# A nanobody against a PilT domain-containing protein

The target was a PilT domain-containing protein from the TACK group of archaea. Its site consisted mainly of helices and adjoining loops, with nonpolar side chains lying among charged ones.

Target sequence: MRLIDTSVLIEDVKKGVYEEGAISSITLIEVLRGIAPEKRVMVKELLEKSYELKSLDNEAILKYCELYDALKEKENLIRDADLLIASVAIAKNLELMTKDKDFERQKDLGLKLKLEK

Starting nanobody sequence: EVQLVESGGGLVQAGGSLRLFCAASGFTSPLVELAWLRQAPGKRREWVADILGEGYTKYADSVKDRFTISRDNAKNTVSLQMNSLKPEDTAIYFCARGNLFGSRSESGEDSPYSYWGQGTQVTVSS

Backbone model:
Amino acid sequence: MRLIDTSVLIEDVKKGVYEEGAISSITLIEVLRGIAPEKRVMVKELLEKSYELKSLDNEAILKYCELYDALKEKENLIRDADLLIASVAIAKNLELMTKDKDFERQKDLGLKLKLEK
Amino acid sequence: EVQLVESGGGLVQAGGSLRLFCAASGFTSPLVELAWLRQAPGKRREWVADILGEGYTKYADSVKDRFTISRDNAKNTVSLQMNSLKPEDTAIYFCARGNLFGSRSESGEDSPYSYWGQGTQVTVSS
């Protein structure tokens, strides 16, 4: 089972394509903030029925801090949302599916990565 | 590869009923929003009903309580049951996909709908 990043999920929804997998609560937030407020409850319910939701738990929180320190030391930081998503993937031992090459910075830190074209 | 094909149109007397179907292909996601719109002669295309998932439906006031939109996600079909038909319901009916992440443009070129069917004619005689 893969963790589907926000960029892939949005494109899949735009194309009308379903890929089985998990999504983080960070991805859920990013998707919902991009749609009309009156549709958010309905879309949240559909996403929760269609994908396995992975929350930001205690293990992911600590992993975020480890990744942050490692990347900051090398002046190689990425967006907080992306770093949180990577932390969930590593903590849950899931391969992250994304279109964003910035995630390659965490491969040496334990991130399993599937880049989409 | 995305296709929407409408069927079920025809001639019906006022007060009668008709059921339209839309076969959707190229979609596998339950997150696809589908809609019915109609265009009467000399008028703008107007929204009739939409559906998200299997039960999240909305209707234009002019058809509320007379029309029912429904969806079979396993068959990738959407239907519109039209009851108590009036001559004012005469139009070409189109199946369309809603743009869940649609952008708005002040120029008006962005549409809340993408992908359109060819349309099916409904004529209601008095």

All structures and binding outcomes described here were computed, not measured. Residues are numbered sequentially along each chain, without an antibody numbering scheme. Mutations were always in the binder, and each design was made from the best one so far, called the template.

## Design 1: P30->F/L31->I

In CDR1, P30 rested against target Y18, and L31 against target V13, L46 and L47. The predicted interface after mutation was more stable, and this design became the template. F30 contacted target L46 in place of Y18, while I31 kept L46 and L47. The larger ring may have covered the nonpolar helix face better, although neither mutation was tested alone.

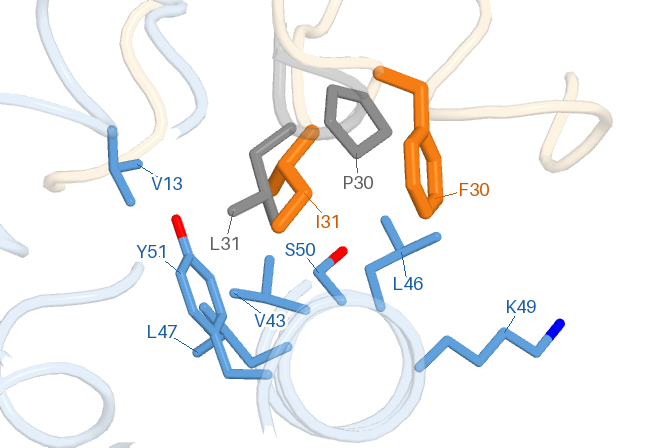
P30->F/L31->I near target V13, L46, L47 and Y51, with old side chains gray, new ones orange and target residues blue. In every panel, a dashed line is a polar contact in that particular model; the discussion ignores those that don't recur across predictions.

## Design 2: L100->F/F101->L

In CDR3, L100 shared a backbone hydrogen bond with target A36, and F101 nestled among target I10, V13, K14, V31, G34 and I35. The variant lost much predicted affinity. F100 reached target V13, V31, K39 and V43, but L101 retained only I10, V13 and K14. Binder T28 and S29 lost hydrogen bonds to target Y18 and G16, respectively, suggesting that moving the ring also disturbed CDR1.

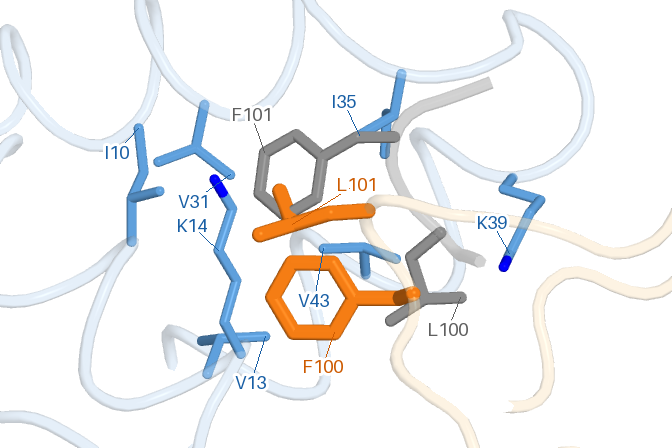
L100->F/F101->L near target I10, V13, K14, V31 and V43.

## Design 3: E33->L/L52->T

E33 in CDR1 formed a salt bridge with target K39, and L52 in CDR2 lay against target M42 and L46. Relative to the template, the mutations sharply lowered computed affinity. No reliable pose emerged, but removing the charge and shrinking a nonpolar side chain could both have contributed.

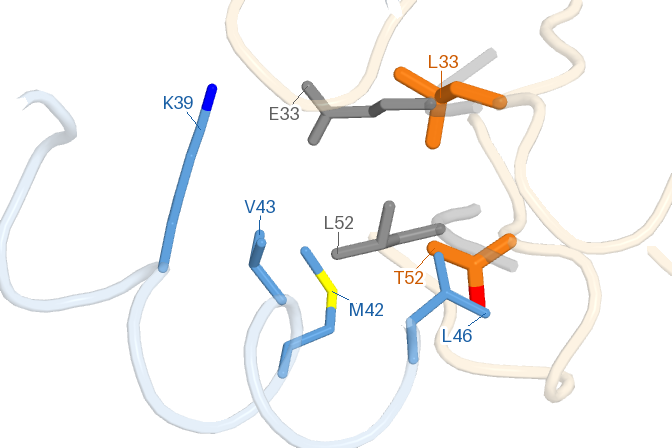
E33->L/L52->T near target K39, M42, V43 and L46.

## Design 4: R97->N/L100->Y

R97 in CDR3 hydrogen-bonded to the backbone of target V13 and K14 and touched K15, while L100 bonded to the backbone of target A36. Predicted binding deteriorated greatly, and the binder could not be placed with confidence. Asparagine was probably too short to reproduce the arginine's bonds, and tyrosine may have crowded the site.

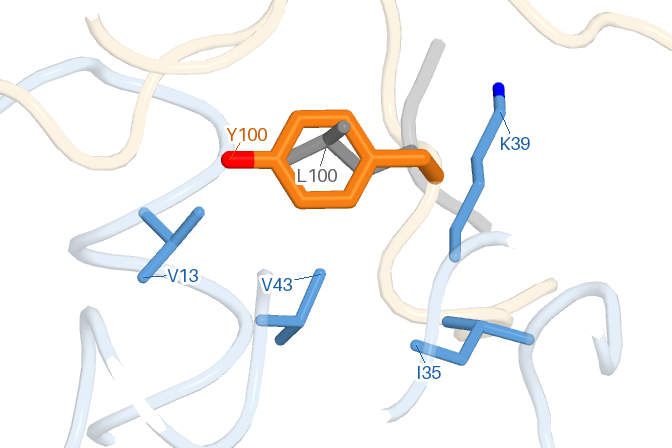
L100->Y near target V13, I35, K39 and V43.

## Design 5: F27->H/F101->L

F27 in CDR1 grazed target K15 and G16, whereas F101 covered the nonpolar patch around target V13 and I35. The modelled interface was far less stable, and its geometry was uncertain. Leucine may again have underfilled the patch, though the histidine's effect could not be separated.

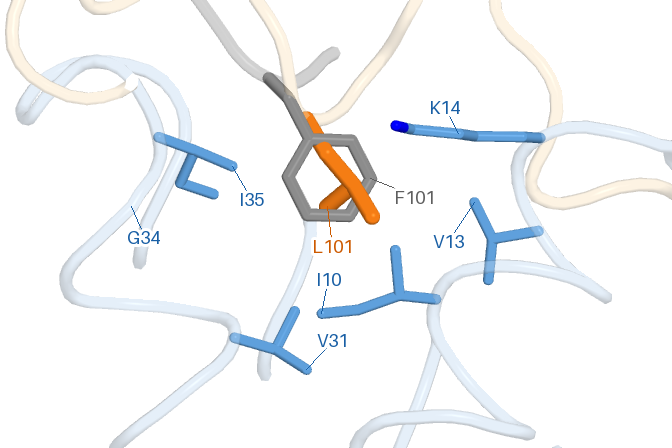
F101->L near target I10, V13, V31 and I35.

## Design 6: F27->Y/T28->V

Beside the lightly engaged F27, T28 hydrogen-bonded to the backbone of target G16 and Y18. This variant was predicted to lose much of its affinity and gave no dependable pose. Valine resembles threonine in shape but lacks the hydroxyl that presumably bonded to target Y18.

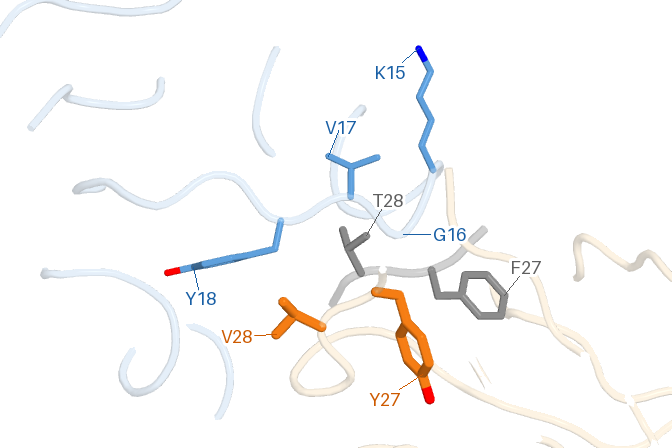
F27->Y/T28->V near target K15, G16, V17 and Y18.

## Design 7: T28->P/R97->I

Both residues bonded to target backbone, T28 at G16 and Y18, and R97 at V13 and K14. The mutations lowered expected affinity far below the template's. The binding mode was unresolved, but lost hydrogen-bond donors were a likely cause: proline has no backbone NH, and the isoleucine side chain offers no donor.

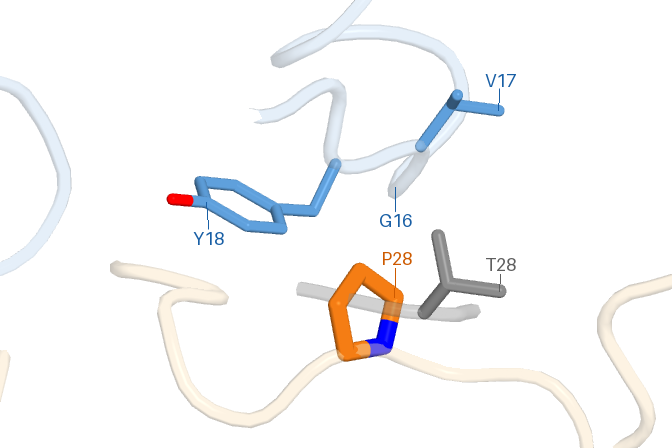
T28->P near target G16, V17 and Y18.

## Design 8: L100->F/G102->L

L100 bonded to the backbone of target A36, and its CDR3 neighbor G102 brushed target G34 and A36. Computed binding deteriorated severely. F100 met target V13 and V43, while L102 found no lasting partner. The same CDR1 hydrogen bonds disappeared as in design 2, which also carried F100, so a ring here may have shifted the binder.

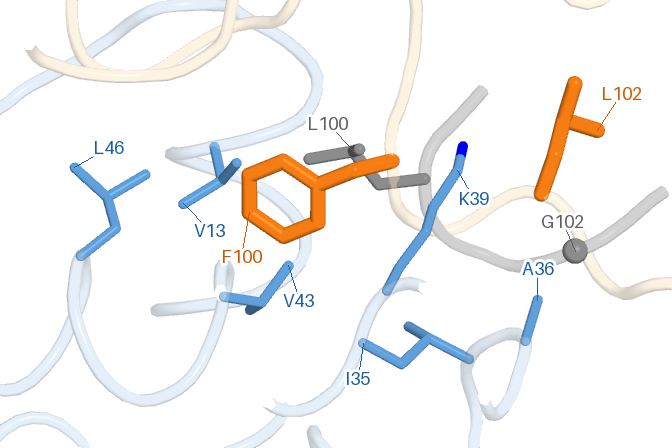
L100->F/G102->L near target V13, A36, K39 and V43.

## Design 9: Y56->D/F101->R

Y56 in CDR2 touched target M42 and hydrogen-bonded to E45, while F101 occupied the nonpolar patch. The interface was predicted to be less stable. D56 kept only target M42, and R101 merely skimmed target G34 and A36. New contacts elsewhere with target I35 and K39 did not compensate. A charge probably suited the patch poorly, and aspartate may have repelled target E45.

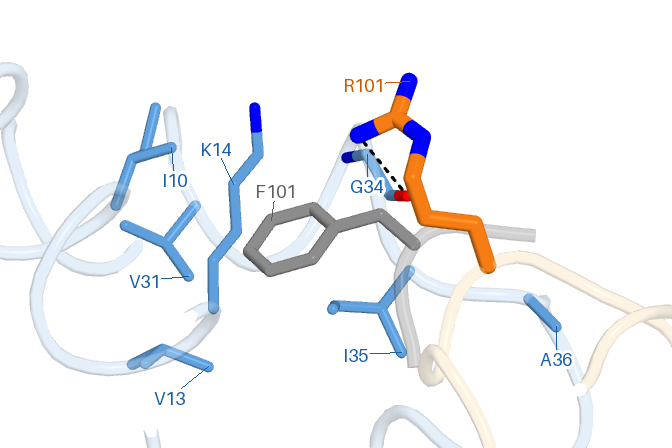
F101->R near target V13, G34, I35 and A36.

## Design 10: F30->W/F101->P

F30 leaned on target L46, and F101 on the patch around target V13. The variant suffered a large loss of predicted affinity, with no trustworthy pose. Proline removed an aromatic surface and may have distorted CDR3, while the tryptophan's role remained unknown.

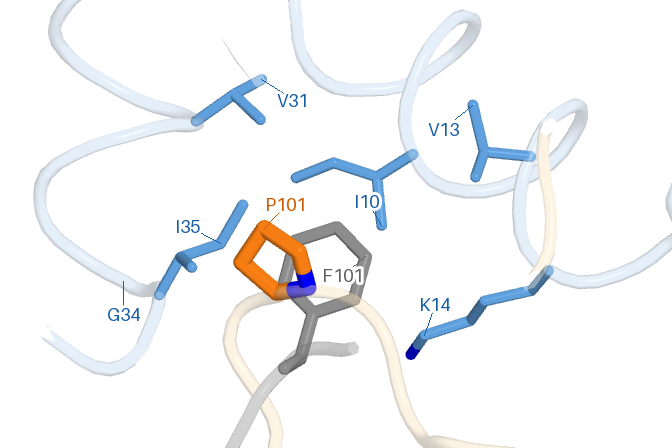
F101->P near target I10, V13, V31 and I35.

## Design 11: Y56->E/R97->Q

Y56 engaged target M42 and E45, and R97 bonded to the backbone of target V13 and K14. Against the template, the pair lowered modelled affinity. E56 kept target M42 but lost the bond to E45, and Q97 bonded only to target K14. Fewer hydrogen bonds, and an acid placed near another acid, were plausible reasons.

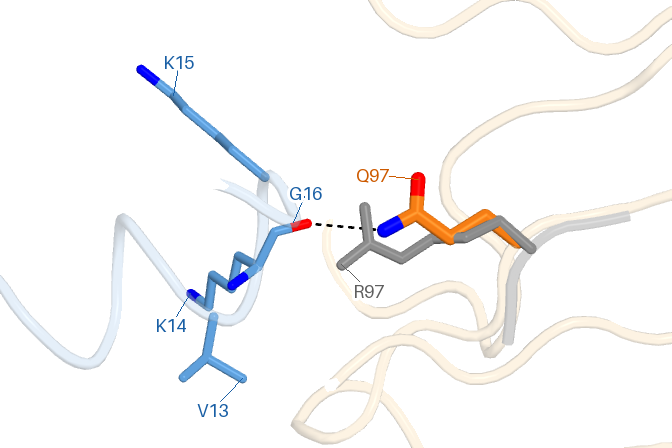
R97->Q near target V13, K14, K15 and G16.

## Design 12: G55->T/S114->T

Neither G55 in CDR2 nor S114 in CDR3 touched the target consistently. Predicted binding improved, and this design became the template. Neither threonine made a steady contact either, so the contacts did not explain the gain.

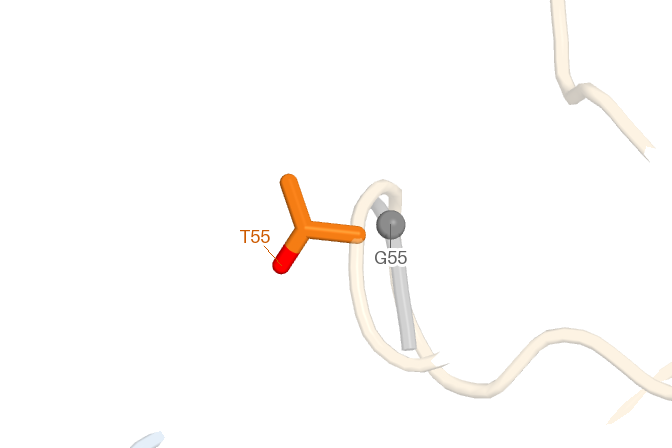
G55->T, with no target residue close enough to be drawn.

## Design 13: E33->W/L52->F

E33 paired with target K39, and L52 sat against target M42 and L46. The computed interface was far less stable than the new template's, and no convincing pose was found. As in design 3, the charge needed for the salt bridge was gone, and the bulky rings may also have fitted poorly.

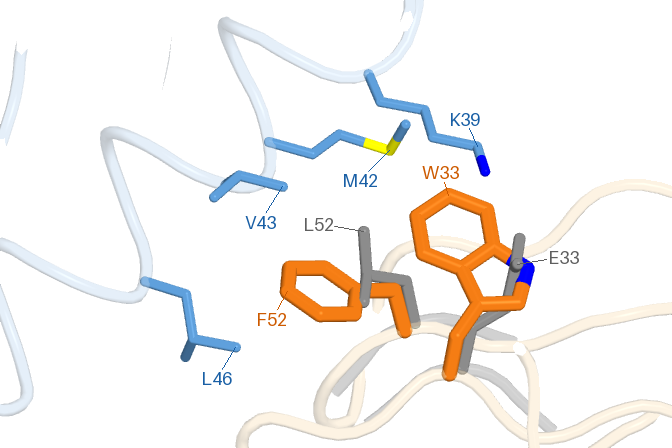
E33->W/L52->F near target K39, M42, V43 and L46.

## Design 14: V32->S/F101->T

V32 in CDR1 lightly touched target G16, while F101 filled the nonpolar patch. The variant's expected affinity fell steeply. S32 had no steady partner, T101 only grazed target G34, and binder Y56 lost contact with target L46. A small polar residue probably left the patch uncovered.

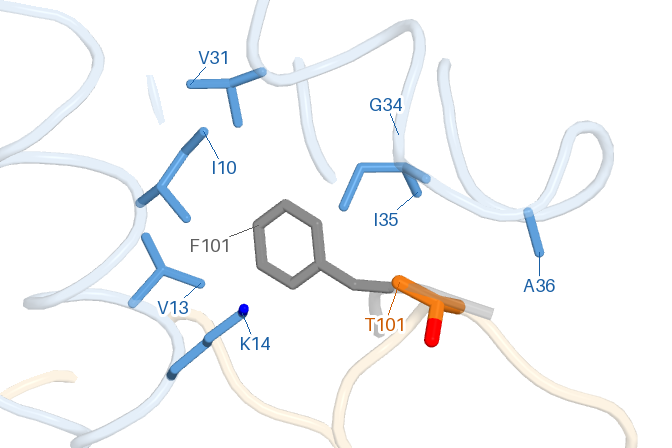
F101->T near target V13, V31, G34 and I35.

## Design 15: I31->Y/F101->L

Binder I31 lay against target L46 and L47, and F101 against the patch around target V13. The mutations greatly lowered predicted affinity and left the pose uncertain. Tyrosine may have been too large and leucine too small. Every design carrying L101 fared badly, though each had a second mutation.

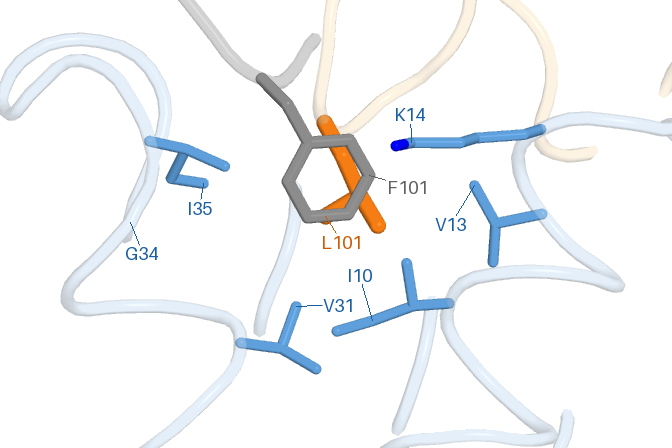
F101->L near target I10, V13, K14 and I35.

## Design 16: Y56->L/G102->V

Y56 contacted target M42 and L46 and bonded to E45, while G102 just reached target A36. Modelled binding persisted about unchanged, and the template was retained. L56 kept only target M42, and binder F101 lost target I10 and V31. However, V102 and binder N99 gained backbone hydrogen bonds to target K39, which binder L52 now also touched, and binder S103 bonded to target E38. Gains and losses may have cancelled.

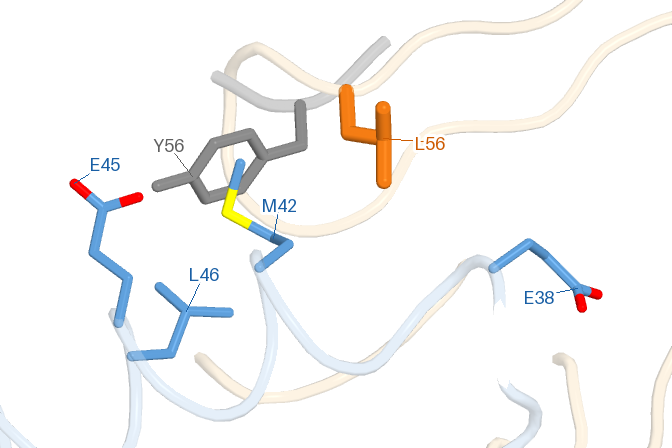
Y56->L near target E38, M42, E45 and L46.

## Design 17: F101->W/G102->V

F101 spanned target I10, V13, K14, V31, G34 and I35, while G102 scarcely met target A36. The predicted interface was more stable, and this design became the template. W101 covered target V13, K14, G34 and I35. The hydrogen bonds from binder N99 and V102 to target K39, and from S103 to target E38, reappeared. Their presence in both V102 designs suggested that valine favored this loop arrangement, now with binder Y56 intact, although neither mutation was isolated.

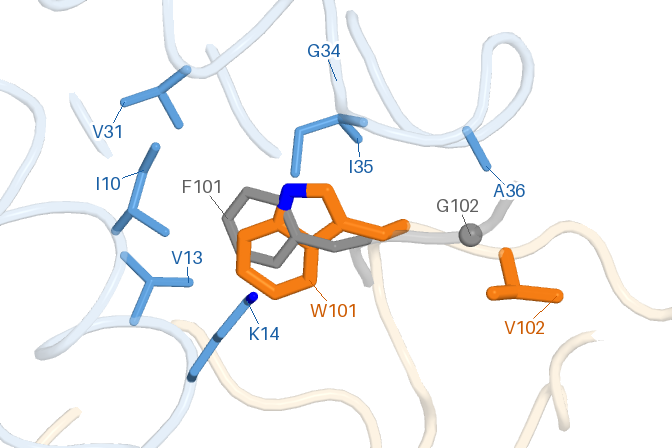
F101->W/G102->V near target V13, K14, G34, I35 and A36.

## The final design

Design 17 was the best overall, with far better predicted binding than the start. It carried P30->F/L31->I/G55->T/F101->W/G102->V/S114->T.

Final sequence: EVQLVESGGGLVQAGGSLRLFCAASGFTSFIVELAWLRQAPGKRREWVADILGETYTKYADSVKDRFTISRDNAKNTVSLQMNSLKPEDTAIYFCARGNLWVSRSESGEDSPYTYWGQGTQVTVSS

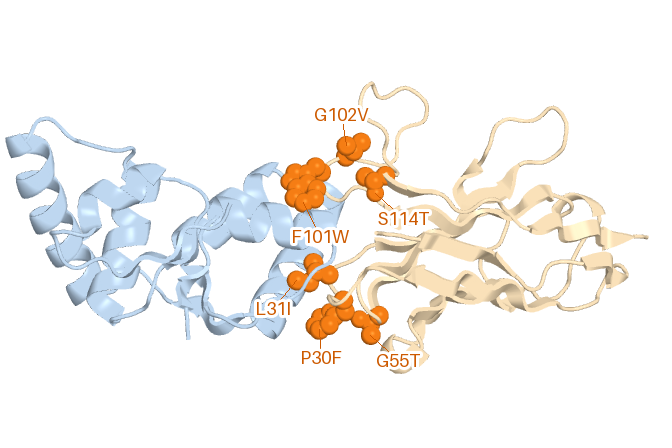
The final complex, with the target pale blue, the binder pale orange and side chains that differ from the start as orange spheres.

## What the target wants from a binder

The predictions favored covering two nonpolar surfaces. The patch around target V13 and I35 preferred a large aromatic, F or W, at binder position 101. The helix face bearing target M42, L46 and L47 suited binder F30, I31, L52 and Y56.

Around these surfaces, the favored designs kept binder T28, S29 and R97 bonded to target backbone, and the acidic E33 paired with target K39. Valine at binder position 102 accompanied extra hydrogen bonds to target E38 and K39.

Because mutations came in pairs, individual preferences remained inferences. On the binder, the predictions disfavored smaller or charged residues at 101, aromatics at 100, acids at 56, and replacement of T28, R97 or the E33 and L52 pair.